# Interface mutations in a minibinder against bacterial Gst

The site on Gst, a bacterial glutathione S-transferase, posed a mixed chemical problem: aromatic and aliphatic side chains lay among arginines, lysines and a glutamate. A binder had to cover nonpolar surface while accommodating charged groups that are costly to remove from water.

Target sequence: MLKLYGGGRSRASIVQWYLEEIAVPYEFILLDMAAGEHLQPEFLSINPIGKVPAIVEDDFQLWESGAILLYLAEKHGKLPNSVEERAIITQWVLFGNATLGTGIFIEANREKETPRLLNPLNKILSQQPFLMGDELNIADIAVGSILAYIPLMLKLDLSAYPAVLEYIQRLNERPAFQKTIGGSK

Starting minibinder, 89 residues: MPEFRVDLDPELLAGFTPDERQFLKEAFAFVVALDRNGAGIDSPEEYRLRAEFFADFMGATPSVYELLQSDEGWQVFRRLRDEDRRRRQ

Modelled complex:
Amino acid sequence: MLKLYGGGRSRASIVQWYLEEIAVPYEFILLDMAAGEHLQPEFLSINPIGKVPAIVEDDFQLWESGAILLYLAEKHGKLPNSVEERAIITQWVLFGNATLGTGIFIEANREKETPRLLNPLNKILSQQPFLMGDELNIADIAVGSILAYIPLMLKLDLSAYPAVLEYIQRLNERPAFQKTIGGSK
Amino acid sequence: MPEFRVDLDPELLAGFTPDERQFLKEAFAFVVALDRNGAGIDSPEEYRLRAEFFADFMGATPSVYELLQSDEGWQVFRRLRDEDRRRRQ
Repeated sequence: MLKLYGGGRSRASIVQWYLEEIAVPYEFILLDMAAGEHLQPEFLSINPIGKVPAIVEDDFQLWESGAILLYLAEKHGKLPNSVEERAIITQWVLFGNATLGTGIFIEANREKETPRLLNPLNKILSQQPFLMGDELNIADIAVGSILAYIPLMLKLDLSAYPAVLEYIQRLNERPAFQKTIGGSK
Repeated sequence: MPEFRVDLDPELLAGFTPDERQFLKEAFAFVVALDRNGAGIDSPEEYRLRAEFFADFMGATPSVYELLQSDEGWQVFRRLRDEDRRRRQ
């Protein structure tokens, strides 16, 4: 059984969303982050950096939400065959994981980064329903989760980016999203 | 720049590394910005919910997490929020 370690409102919800989308069974292990359980020796043996999410399945351990998404997509036959298409998916996962959240959720960066990051996303999403075309993939999991957190957790006005708002609404309508990202309180 | 300013008591910051001090400033800025954007953060419970989100999502150290959850963290936020609300009037 795949075990997913996470906190209450953590990046583990991004991995949970993907697992629900592809209907892969898993056990969620809630760590008490306030008590520092993620920094105790038991968890540090899984992720020496002491952060969530992390997965364990048999002898296999993996951390970094983007790496976990790429692993699950490959394991379950959800990645395209071409090197170029896999590189573009990886590009989006890294963008979501490393660039977008830092640009938006850090106040010092937000004013400059919001138009720089959201204008190109708005243009892409005005032309197609998902980042890479007509179907959701892990690019949308990685980027779409961050975008959806903007109104949920920051209440930032996104009215300048109507295609991004429509995209967030499309994601909000998915049962897997509602169980995970949308169910965070 | 005309950005949110977070002035924290130097005694509060004693014992934190420079990176932890910067993290604390950004954490309080996040929750004050959320209040500014209309969330109406008026209770310690609402404050802790949002501060914990930032701490978990951006990766706080245990010392930072402990301060953000504490009554001291709530009182620091409340002071900053009240100052920010006054500037908006």

All structures and binding outcomes described here were predicted computationally, and none was measured. Each mutant was made from the running best and compared with it.

## M58F

M58F scored above the starting design and became the running best. In binder helix 3, methionine had touched only target I106, whereas phenylalanine reached both F105 and I106. The rigid aromatic ring probably covered this nonpolar patch more fully than the flexible thioether chain.

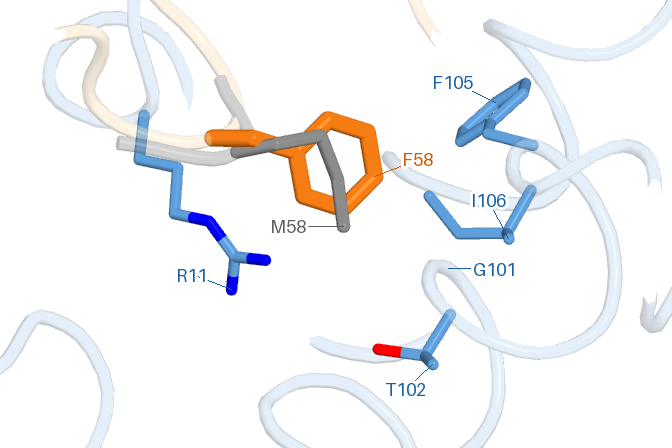
M58F beside target G101, T102, F105 and I106, with the old side chain in gray, the new one in orange and target residues in blue. Here and below, any dashes link polar atoms that lie close in one sampled model; some don't hold up in repeat predictions, and the text doesn't count them.

## L49R

L49R was expected to reduce affinity and was not retained. The helix 3 leucine had rested against target R9. Arginine kept that contact but brought two positive charges close together, making repulsion the likely cost.

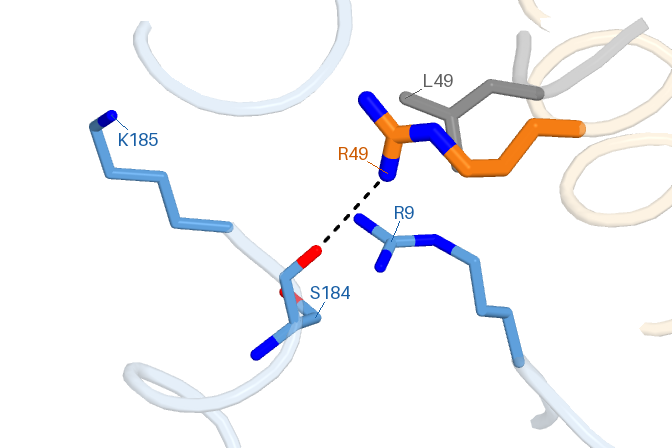
L49R with target R9, S184 and K185.

## F53Y

With F53Y, the modelled interface deteriorated sharply, and the mutation was discarded. In helix 3, F53 had lain against target R9, Y149 and M153, but the mutant could not be placed reliably on the target. An added hydroxyl may be hard to accommodate in these largely nonpolar surroundings, although there were no dependable contacts to confirm this.

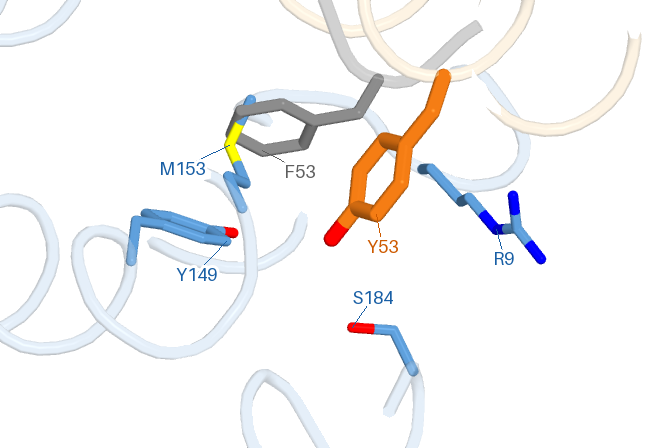
F53Y with target R9, Y149 and M153.

## A33G and F53Y

Combining A33G with F53Y gave a mutant that scored below the running best, so neither was kept. Binder Y53 retained target R9 and M153 but lost Y149. In helix 2, alanine had grazed target E107, R110 and L154, while glycine grazed only E107, which binder F4 now also touched. The setback was smaller than with F53Y alone, for reasons the contacts left unclear.

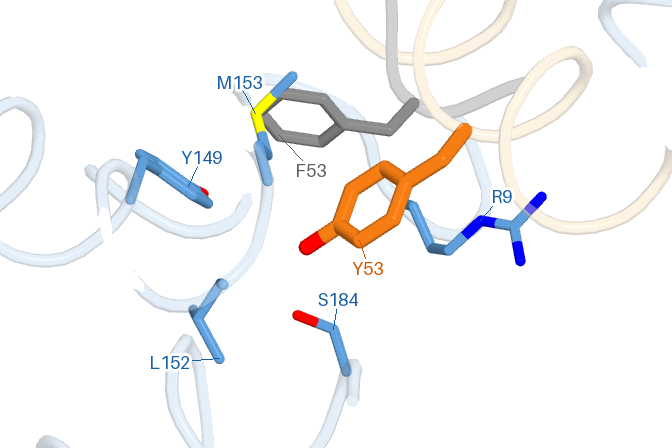
F53Y in the double mutant, with target R9, Y149, L152 and M153.

## F4V and A33S

Together, F4V and A33S were expected to enhance affinity, and both were carried forward. Binder loop residue F4 had made no consistent contact, whereas V4 lay against target E107 and hydrogen-bonded to it through the binder backbone. S33 replaced alanine's glancing contacts with packing against E107 and a hydrogen bond to target R110, as suits a small hydroxyl beside charged groups.

Among other shifts, binder F53 gained target F105, while binder E26 lost its hydrogen bond to the E107 backbone. The new polar contacts plausibly outweighed the losses, but neither mutation could be credited alone.

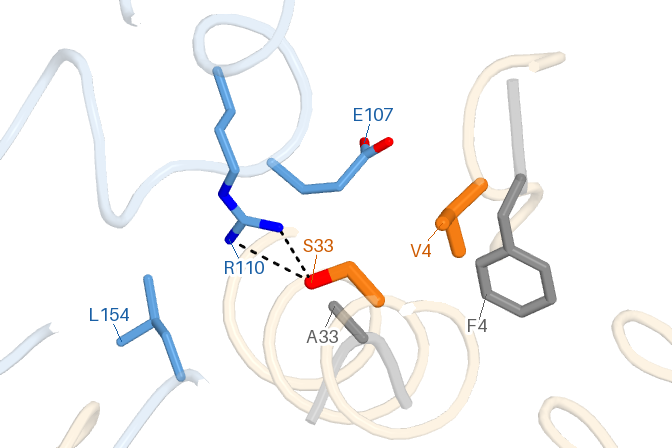
A33S and F4V with target E107, R110 and L154.

## R78K

R78K scored about level with the running best and was not adopted. Neither side chain at this helix 5 position engaged the target consistently, and the charge was conserved. Contacts from binder A39 to target K155 and from binder R50 to target M153 disappeared without evident cost.

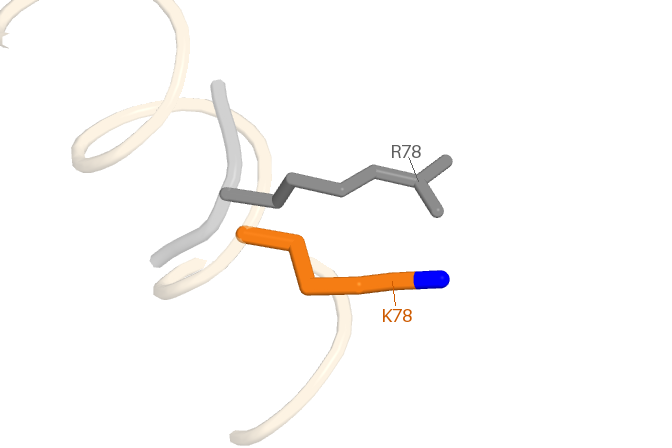
R78K, with no target residue near enough to be drawn.

## F30Q and F57L

The mutant carrying F30Q and F57L scored far below the running best and was dropped. F30, in helix 2, had contacted target F105 and L154. F57, in helix 3, had nestled against target R11, F105 and I146, with its backbone hydrogen-bonded to R11. No trustworthy arrangement of the complex emerged for the mutant. Replacing one ring with a polar amide and the other with a smaller side chain probably removed too much nonpolar packing, though the two effects were inseparable.

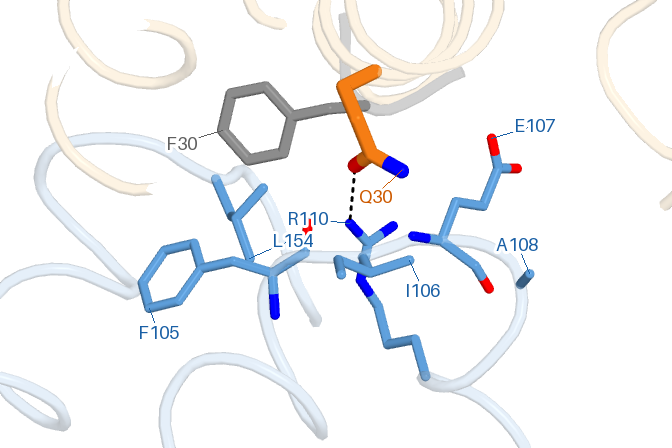
F30Q with target F105, I106, R110 and L154.

## L49V and F57V

The modelled interface deteriorated with L49V and F57V, and the running best stood. Binder V49 kept target M153 and exchanged K185 for R9. V57 only brushed target R11, losing the hydrogen bond and the contacts with F105 and I146, while binder F58 gained target G101. Valine seemed too short to fill the space at position 57, but L49V may also have contributed.

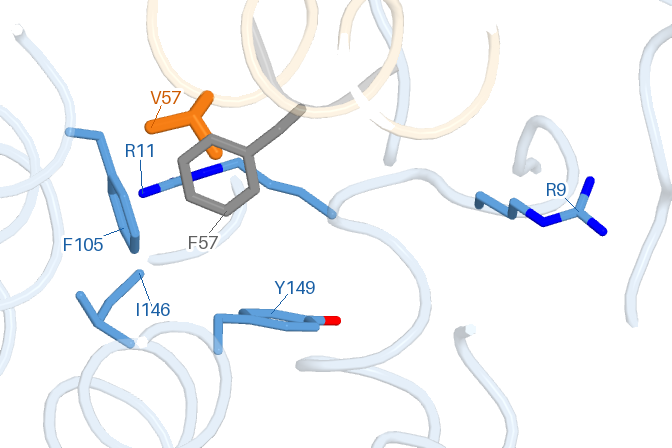
F57V with target R11, F105, I146 and Y149.

## F54V

F54V was expected to reduce affinity greatly and was rejected. This helix 3 phenylalanine had contacted only target I106, yet the mutant had no reliably predicted binding position. That contact hardly explained so large an effect; the ring may also have braced neighbouring aromatic residues within the binder.

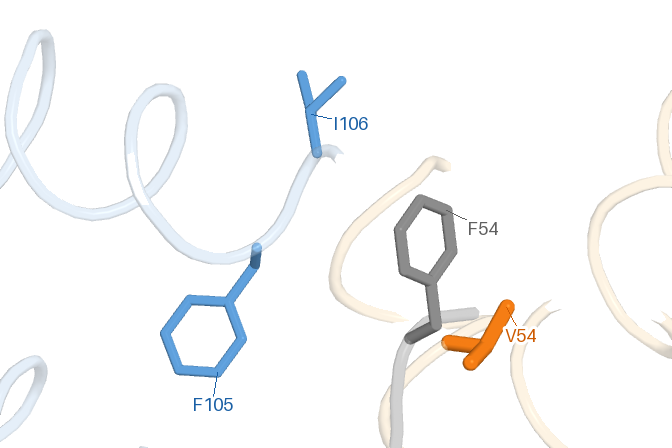
F54V with target F105 and I106.

## R50Y

R50Y left predicted affinity essentially unchanged, so arginine stayed in helix 3. R50 had touched target M153 with its charge near K155. Tyrosine packed against both and removed that like-charge pairing. Binder N37 gained contacts with target L154 and K155, but binder S33 and A39 lost packing against target E107 and K155, respectively. The gains and losses may have cancelled.

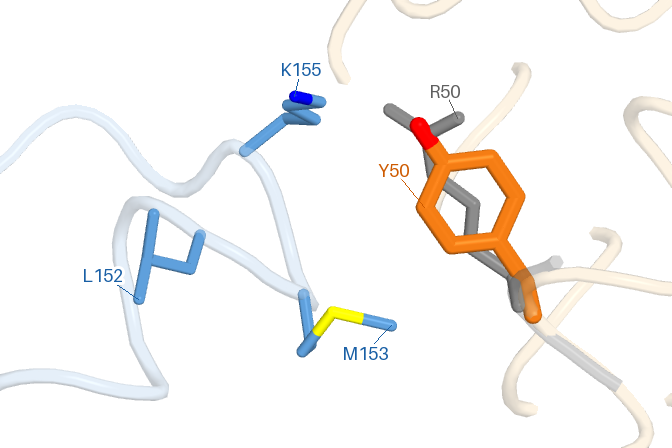
R50Y with target L152, M153 and K155.

## A29F and F57W

When A29F was paired with F57W, the modelled interface deteriorated markedly, and both were set aside. Each position kept its partners: target E107 for binder residue 29 in helix 2, and target R11, F105 and I146 for residue 57. Elsewhere, binder V4 lost its packing on E107, and S33 lost its hydrogen bond to target R110, although a like-charge approach between binder E3 and E107 also vanished. One or both larger rings may have shifted the binder away from these residues.

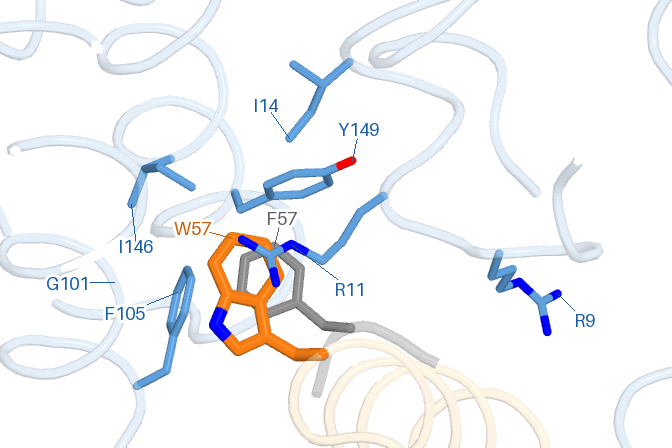
F57W with target R11, G101, F105, I146 and Y149.

## L34A

L34A scored far above the running best and was carried forward. In helix 2, alanine touched target L154, as leucine had. The gains appeared nearby: binder F30 reached target M153, and binder N37 hydrogen-bonded to the L154 backbone and lay against K155. Binder R50 no longer sat close to the charge of K155, while S33 lost its packing on target E107. The smaller side chain probably let the helix settle more snugly against the target.

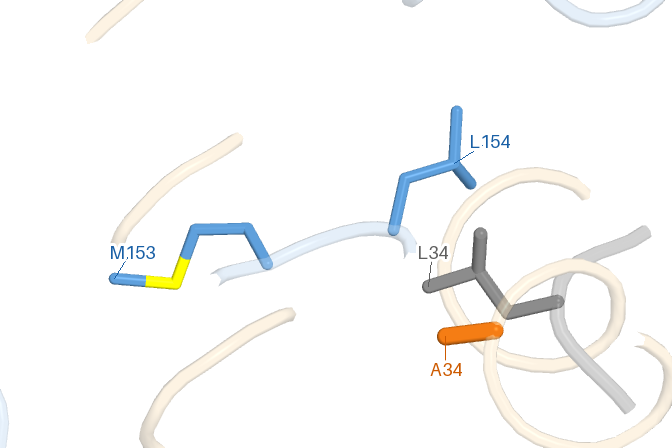
L34A with target M153 and L154.

## E26Q

With E26Q, the modelled interface was neither appreciably better nor worse, and glutamate was retained. Both helix 2 side chains rested on target I106, suggesting that this contact did not depend on the charge.

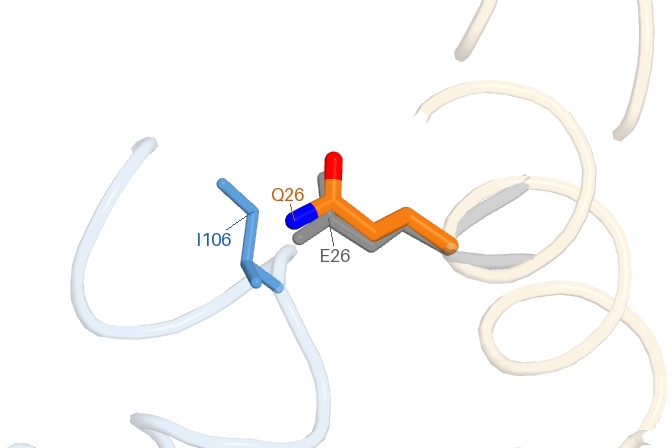
E26Q with target I106.

## F53L

F53L scored below the running best and was not kept. Leucine preserved contacts with target Y149 and M153 but traded F105 for R9. Binder F30 also lost target M153, and binder P62 lost target H38. Hydrophobicity alone was apparently insufficient here; taken with F53Y, the result suggested a preference for a flat ring without a hydroxyl.

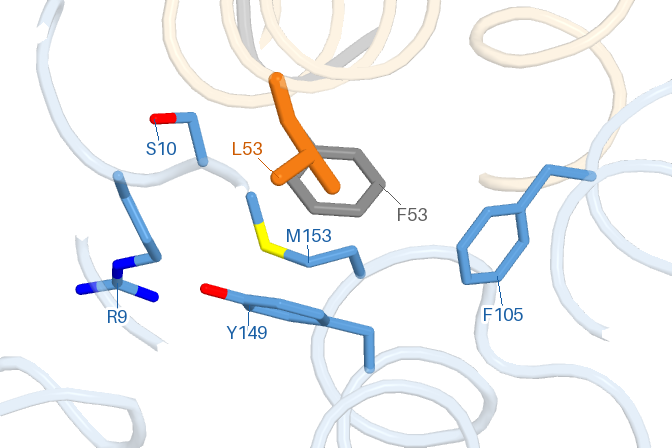
F53L with target R9, F105, Y149 and M153.

## F53I and F58Y

The pairing of F53I and F58Y was expected to reduce affinity substantially, leaving the running best unchanged. Like leucine, I53 exchanged target F105 for R9. Y58 kept target F105 and I106, lost T102 and hydrogen-bonded to the G101 backbone. Binder F57 gained target Y149 but lost G101 and its hydrogen bond to R11, whose backbone now bonded to binder D56. The new hydrogen bonds apparently did not compensate for disturbed aromatic packing, though neither mutation was tested alone.

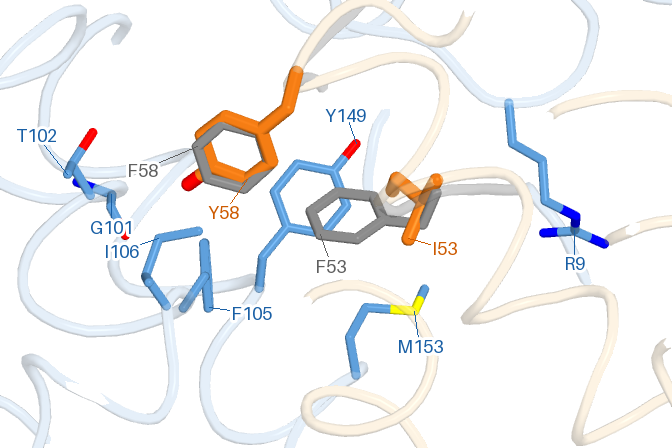
F58Y and F53I with target R9, G101, F105, I106, Y149 and M153.

## The final design and the preferences of the site

The best design overall carried F4V, A33S, L34A and M58F. It scored far above the start, and its interface was predicted with confidence.

Final sequence: MPEVRVDLDPELLAGFTPDERQFLKEAFAFVVSADRNGAGIDSPEEYRLRAEFFADFFGATPSVYELLQSDEGWQVFRRLRDEDRRRRQ

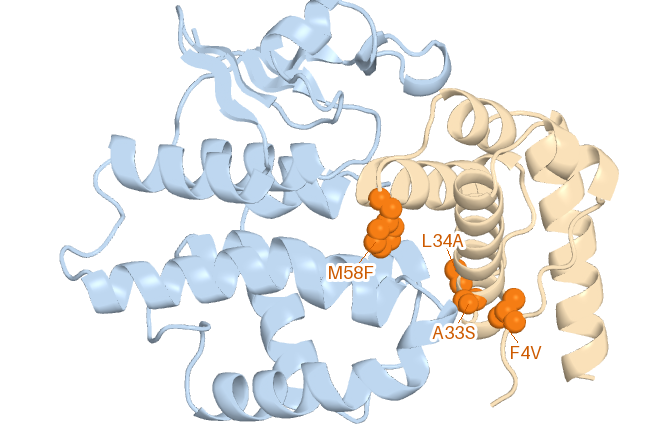
The final complex, with the target in pale blue, the binder in pale orange and side chains that differ from the start as orange spheres.

The predictions favored a core of phenylalanines at binder positions 30, 53, 54, 57 and 58, covering target F105, I106, I146, Y149, M153 and L154. Single mutations supported this choice at 53, 54 and 58, whereas the evidence at 30 and 57 came only from double mutants. Beside the core, they favored a small alanine at binder position 34, and valine at 4 together with serine at 33, which engaged target E107 and R110. Binder positions 26, 50 and 78 tolerated the substitutions tried.

The predictions disfavored a positive charge at binder position 49 beside target R9, tyrosine at 53, and aliphatic replacements for the core rings. They also disfavored enlarging positions 29 and 57 together.